The starting design was a 66-residue minibinder modelled against nitrogen regulatory protein P-II from Pirellulaceae, with its second strand paired along a target strand and its first helix lying across a neighboring surface. All structures and binding outcomes here were computed, and none came from measurement.

Target sequence: MFTTKNARRVTIVMDAALKGFMLEKLSELGVRSYSFMNCHGQGHHAVTGDLYNGDDLLRLEIVTTTEIGAKILDWIHAAQFAQLSQYALFAYADHVEVDERDQSFRAAQ

Starting design: MPEYPYIAKARFEDENGELVNDRTLYQTEPVTEEQVREAYPDPDIVDLRTYEDDDGRTVIEITIRG

Here is the predicted structure of the unmutated complex.
């Protein structure tokens, strides 16, 4: 049996306007690696009534420790209904197992 | 054969049930109900349903109340 450890994969779909802010916040939480991809969608800000068109959304995928993953999700949940409530922001996550030899998780030590 | 066979419709409500924002995402891979439950506490999830629409797309309906 290969030795593995638990990791959290967090996926964030967000208004492209949040990219710089989100990357800065993730760095503060200890995230060192992530990937971006465009996504397609639309929606509305209830407060402003503005229609988002889909080309302004980004998908961010993060594989990180379970501890850092929990901090990300807690912060997004709180911020989503507070200072970021005017932005498109949606998160989902799952658990993955990674090889203990994977160097991508060691930068935050 | 839609270009985006997966649709995620996410709604976000304040603690009084008033809509804060919503998003409809058109995707090439699904968001699953398990993935939503991993990101949001169960008491905050007020609607979570998966169905197939008239065009054959898989739709997940998600409502989160803060």
């Amino acid at each position: 049996m290969f030795t593995t450890k638990n990791a959290r994969r967090v996926t964030i779909v967000m208004d492209a306007a949040l990219k710089g802010f989100m990357l800065e916040k993730l760095s503060e939480l200890g995230v060192r690696s992530y990937s971006f991809m465009n996504c397609h969608g639309q929606g509305h800000h209830a407060v402003t009534g503005d229609l988002y068109n889909g080309d302004d959304l980004l998908r961010l995928e993060i594989v990180t420790t379970t501890e850092i993953g929990a901090k990300i999700l807690d912060w997004i949940h709180a911020a989503q209904f507070a200072q970021l409530s005017q932005y498109a922001l949606f998160a989902y996550a799952d658990h993955v197992e990674v090889d203990e030899r994977d160097q991508s998780f060691r930068a935050a030590q | 054969m839609p270009e985006y066979p997966y649709i995620a419709k996410a709604r976000f409500e304040d603690e009084n049930g008033e809509l804060v924002n919503d998003r409809t995402l058109y995707q090439t891979e699904p968001v699953t109900e398990e993935q939503v439950r991993e990101a949001y506490p169960d008491p905050d999830i007020v609607d979570l349903r998966t169905y197939e629409d008239d065009d054959g797309r898989t739709v997940i309906e998600i409502t989160i109340r803060g």

Binder residues V20, D22, T24 and Y26 made backbone hydrogen bonds to the target's A46, H44, Q42 and H40. The binder's A10, F12, L25, Y40 and I62 gathered around target F90, while its first helix covered target Y92 through H95. Each design below was made from, and compared with, the best one so far, called the parent. Mutations always refer to the binder.

The first design carried Y4N, in a loop where the tyrosine had rested against target H40. Per the model, Y4N probably impaired recognition of the target severely. The variant could not be placed reliably, so its contacts were unknown. The broad aromatic ring may have been needed to cover the histidine at one end of the strand pairing.

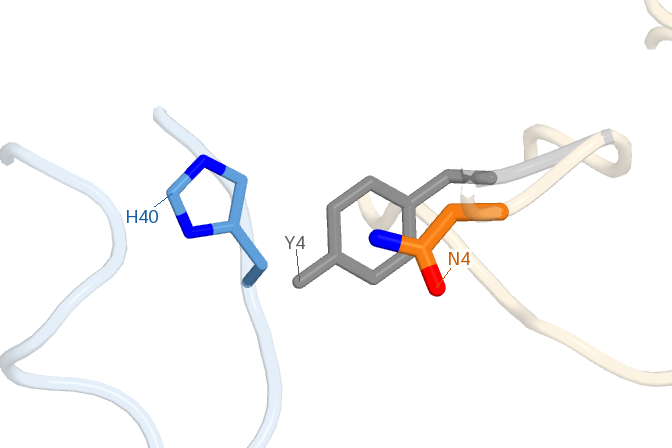
Y4N laid onto the parent's pose near target H40, with the old side chain gray, the new one orange and target residues blue. Throughout, dashed lines are the polar contacts of just the one model drawn; the text counts only contacts that most of the models share.

E34D shortened an acidic side chain in the first helix that had only grazed target A93. It was expected to leave affinity about intact, and the parent stayed. The aspartate grazed A93 too, suggesting that side-chain length mattered little at this edge of the interface.

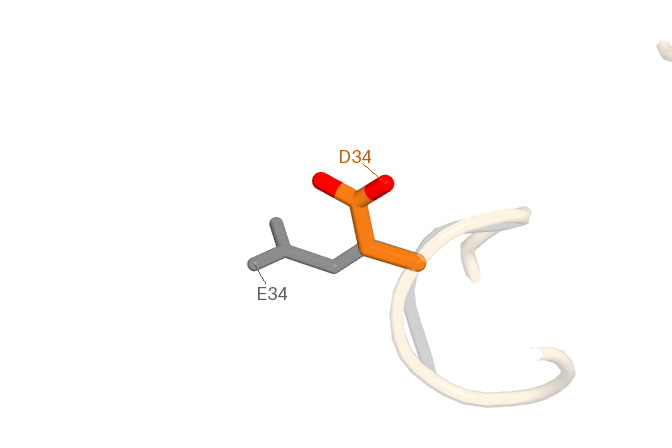
E34D, with no target residue close enough to be drawn.

Next came A8V, in the first strand, where alanine had made no consistent contact with the target. The predicted call was enhanced binding, and this design became the parent. V8 reached target F90, and binder R23 gained a hydrogen bond to the backbone of target L89. Valine suits a strand, and its extra methyl groups probably filled space beside the phenyl ring.

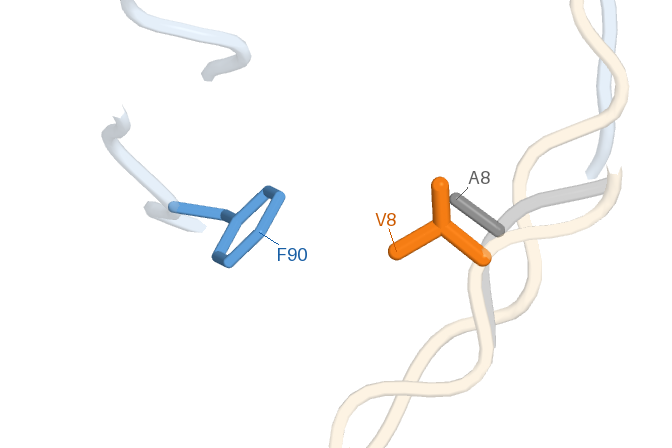
A8V and target F90.

Q27K changed a second-strand glutamine that had hydrogen-bonded to target R59 in the starting design but only brushed target Y92 in this parent. Introduced into the parent, it produced a large predicted loss in binding and was set aside. The model found no dependable arrangement for the complex. A positive charge near R59 could have been a burden in this background, but no contacts were available to confirm that.

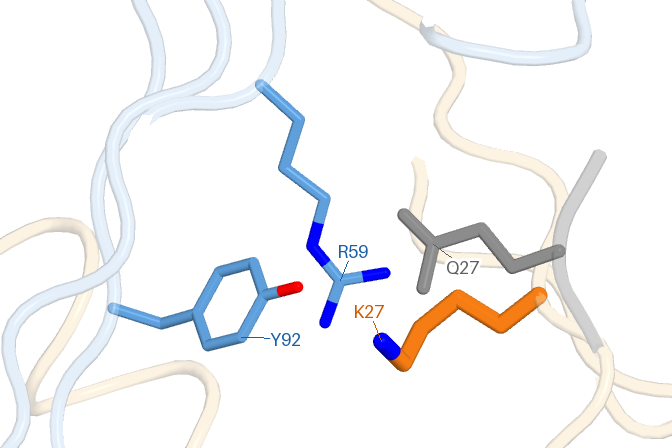
Q27K laid onto the parent's pose, with target R59 and Y92.

A10V/R23M/Q27K combined a first-strand mutation with two in the second strand. A10 had touched target F90, R23 had lain against target A88 and L89 and bonded to the L89 backbone, and Q27 had brushed target Y92. This design was predicted to bind much more tightly and became the parent, retaining A8V.

V10 kept the F90 contact, M23 nestled among target Y52, A88 and F90, and K27 hydrogen-bonded to target Y92 despite lying near the like charge of R59. Binder N21 traded its bond to the target S85 backbone for bonds to H45 and Y52, and the backbone of binder D22 also bonded to Y52. Binder F12 lost contact with target F81, and binder E38 lost its bond to target H95. More nonpolar surface around F90 was a plausible reason for the gain, though neither A10V nor R23M was tried alone. The effect of Q27K evidently depended on its companions.

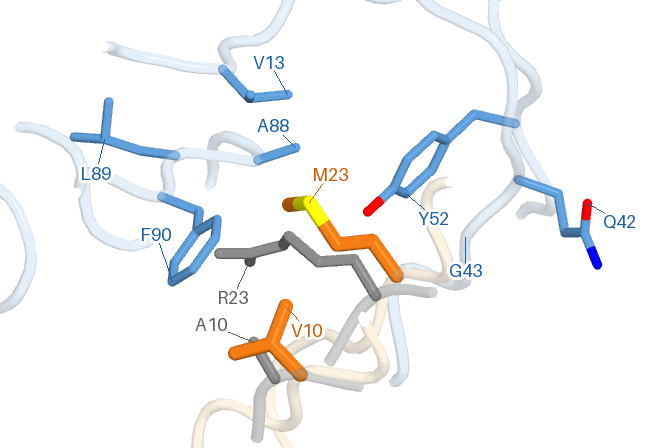
R23M and A10V, with target residues including Y52, A88, L89 and F90.

Y4K returned to the loop tyrosine, which now both touched and hydrogen-bonded to target H40. Should the binder carry Y4K, the model indicated, its affinity would fall sharply. No trustworthy complex emerged, and the parent stayed. With both a short amide and a long amine faring badly here, the aromatic ring looked like the useful feature.

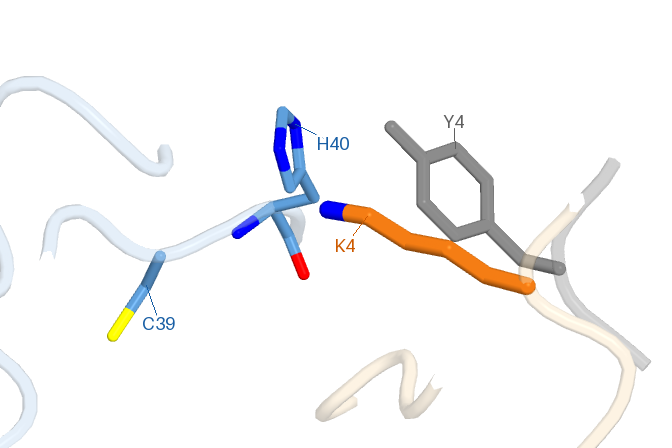
Y4K laid onto the parent's pose, with target C39 and H40.

F12L/L25K/A39L altered three nonpolar positions. F12, in the first strand, had contacted target Q80, L89 and F90. L25, in the second, had met target V13 and F90, and A39, in the helix, had sat against target A91 and Y92. Per the model, the combination probably weakened recognition greatly, and it was dropped. Its placement was uncertain. Burying a lysine beside V13 and F90 was an obvious suspect, but the smaller residue at 12 or the bulkier one at 39 could also have contributed.

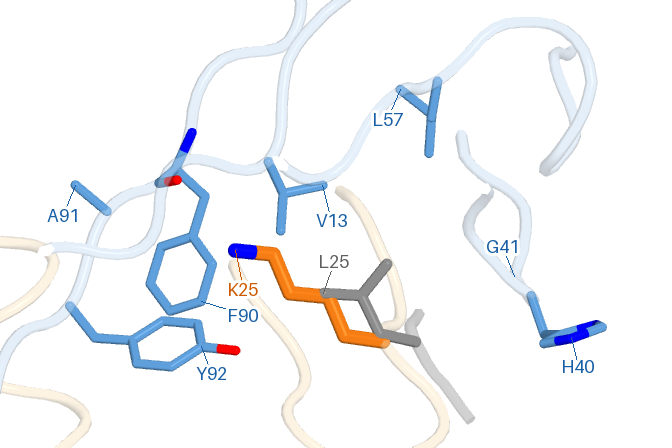
L25K laid onto the parent's pose, with target residues including V13, L57 and F90.

In V31I/Q35L/D44E, the loop residue V31 had touched target Y92. Q35, in the helix, had lain along target Y92, A93 and D94, bonding to A93 backbone to backbone and also to D94. D44, in another loop, had touched and hydrogen-bonded to target H77. The set was expected to lower affinity substantially and was not kept.

I31 reached F90 as well as Y92, but L35 lost both hydrogen bonds and E44 made no lasting contact. Binder E38 and A39 came away from target A93 and A91, and binder D22 lost one of its bonds to the target H44 backbone. The helix appeared less well seated, perhaps because leucine could not replace glutamine's polar contacts, although no mutation was isolated.

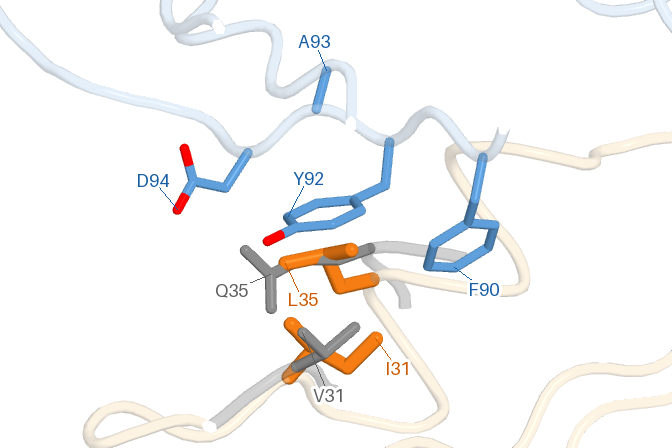
Q35L and V31I, with target F90, Y92, A93 and D94.

D44A removed the loop carboxylate that had bonded to target H77. The predicted call was essentially unchanged binding, so the parent stayed. Alanine made only glancing contact with H77. That hydrogen bond therefore seemed dispensable, and its loss alone was unlikely to explain the previous design's decline.

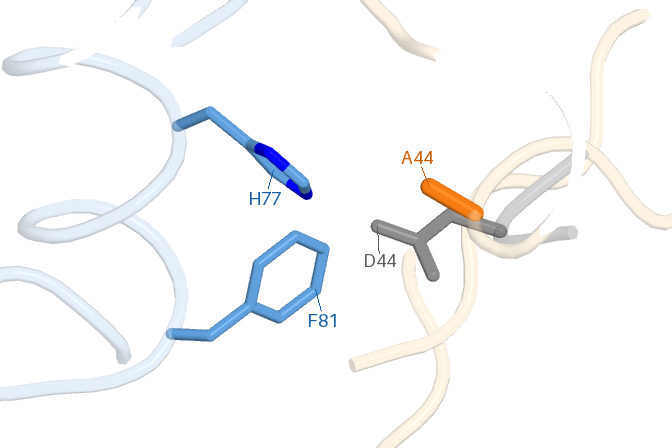
D44A, with target H77 and F81.

E38L replaced a helix glutamate that had formed a salt bridge with target R8 and touched target A93. Introduced into the parent, it produced no net change in predicted binding and was not carried forward. Leucine gave up the salt bridge and lay against A93 and D94. Either the added packing made up for the ion pair, or that pair had contributed little.

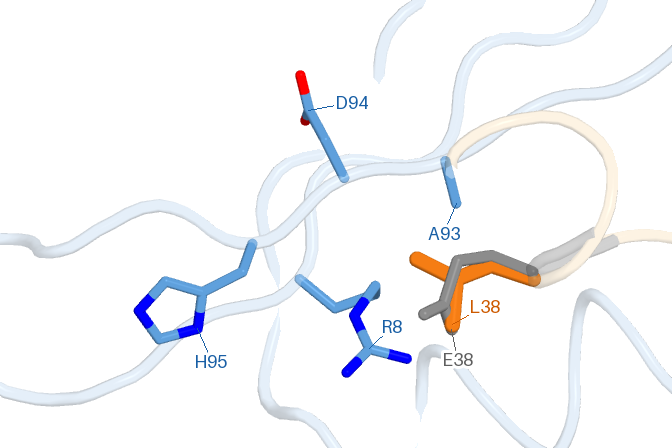
E38L, with target R8, A93, D94 and H95.

N21D/T24V/Q35E touched the second strand and the helix. N21 had hydrogen-bonded to target H45 and Y52, T24 had paired with the target Q42 backbone, and Q35 had bonded to target A93 and D94. This design was predicted to bind far more loosely and was discarded. The model could not settle on a binding mode. Both amides had become acids, losing their side-chain donors, and E35 might have been repelled by D94. The three effects could not be separated.

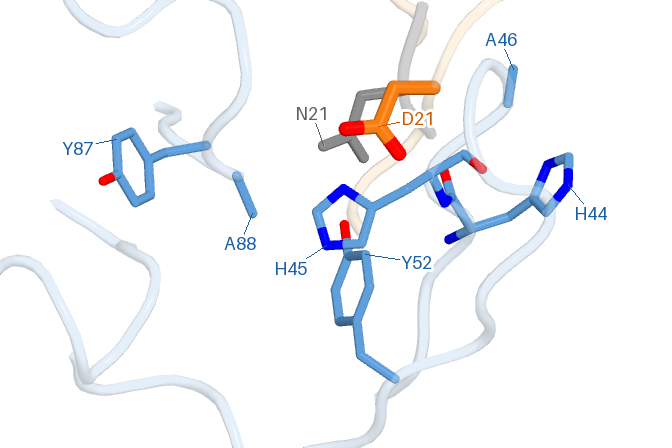
N21D laid onto the parent's pose, with target residues including H45 and Y52.

R65E reversed the charge of a fourth-strand arginine that had only skimmed target F81. With R65E, the binder's computed affinity fell steeply, and the parent stayed. No reliable pose was obtained, and the arginine's faint contact did not explain so large an effect.

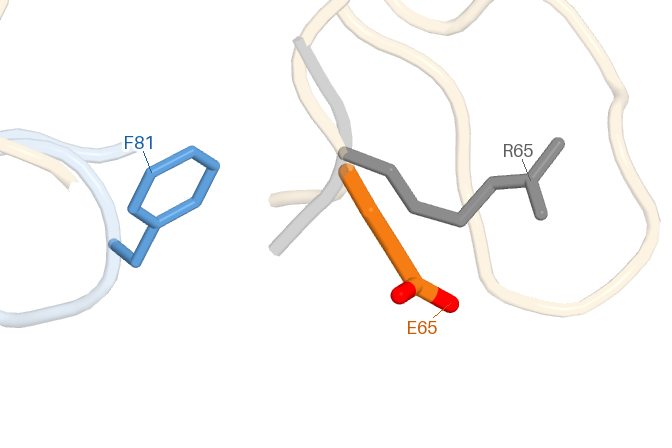
R65E laid onto the parent's pose, with target F81.

F12E/E13S/D22G changed both of the first two strands. F12 had contacted target Q80, L89 and F90, and E13 had grazed target F81. D22 had bonded to the target H44 backbone through both main chain and side chain, and to target Y52 through its main chain. Per the model, these mutations probably damaged recognition badly, and they were dropped. The complex was too uncertain to read. A charge in the nonpolar cluster and a flexible glycine in the pairing strand were both plausible causes.

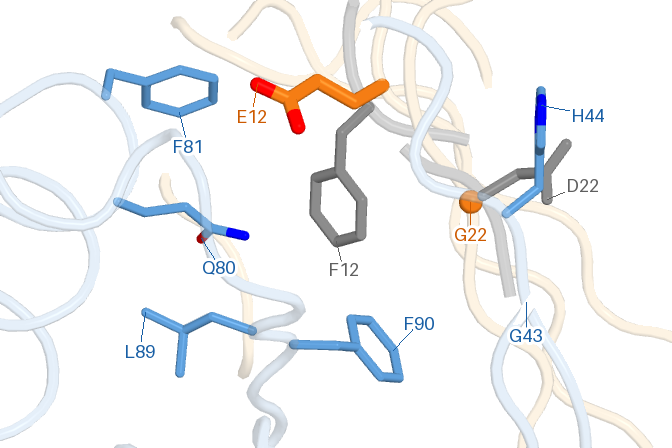
D22G and F12E laid onto the parent's pose, with target residues including H44, Q80, L89 and F90.

In D22G/M23D/V31G, D22 had bonded to target H44 and Y52, M23 had sat among target Y52, A88 and F90, and V31 had touched target Y92. The combination was expected to lower affinity greatly and was not kept. Again the binder had no well-defined placement. Aspartate would suit the largely nonpolar site at 23 poorly, and the glycines removed side chains while loosening the backbone, so any of them might have been responsible.

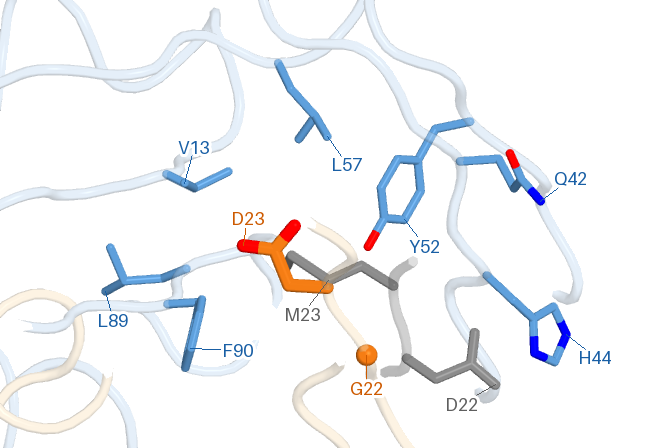
M23D and D22G laid onto the parent's pose, with target residues including H44, Y52 and F90.

R65L put a nonpolar residue in place of the arginine at the fringe of target F81. The predicted call was greatly reduced binding, and the parent stayed. This variant also lacked a credible pose. Since an acidic and a neutral replacement both fared badly, arginine may have mattered through its charge or the binder's own fold, though the contacts offered no explanation.

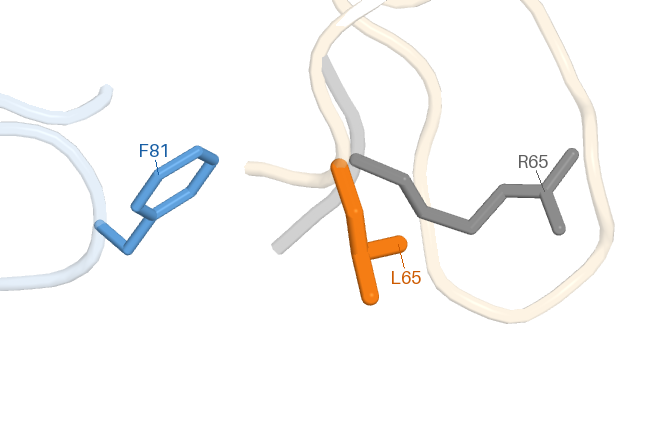
R65L laid onto the parent's pose, with target F81.

I62R changed a fourth-strand isoleucine that had pressed against target F90. Introduced into the parent, it produced a large loss in predicted binding and was rejected. The model could not position the binder with confidence. A long, charged side chain probably fitted poorly among the nonpolar residues around F90.

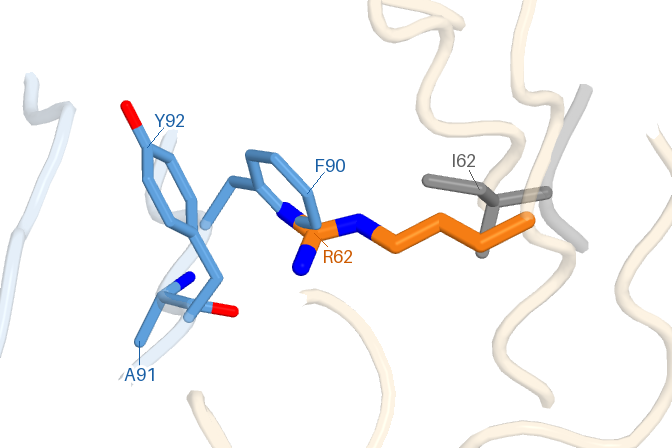
I62R laid onto the parent's pose, with target F90, A91 and Y92.

The best design overall was A8V/A10V/R23M/Q27K, with a confidently modelled interface and far better predicted binding than the start.

Final design: MPEYPYIVKVRFEDENGELVNDMTLYKTEPVTEEQVREAYPDPDIVDLRTYEDDDGRTVIEITIRG

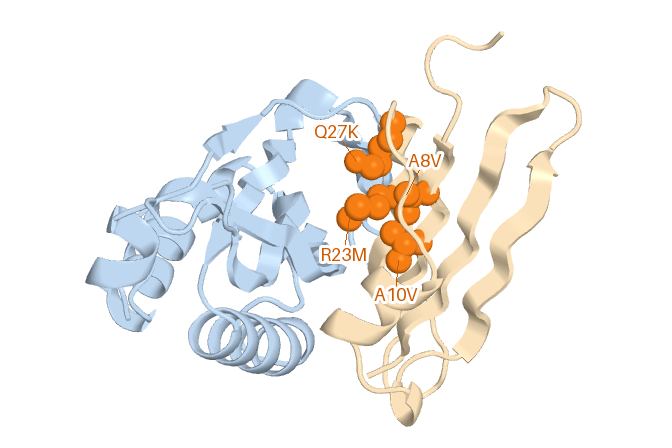
The final complex, with the target pale blue, the binder pale orange and the side chains that differ from the start as orange spheres.

For this target, the predictions favored a binder strand paired with target H40 through A46, beside a nonpolar cluster around target F90. In the best design that cluster comprised binder V8, V10, F12, M23, L25, Y40 and I62, and every design that introduced a charge into it fared much worse. The predictions also favored keeping the aromatic Y4 against target H40 and, for unclear reasons, R65. Evidence from combined mutations supported, less firmly, neutral amides at binder 21 and 35, facing target H45/Y52 and D94, and avoiding glycine at 22 and 31. Binder positions 34, 38 and 44 each tolerated the single mutation tried there. Lysine at 27, near target R59, was favored only in the company of V10 and M23.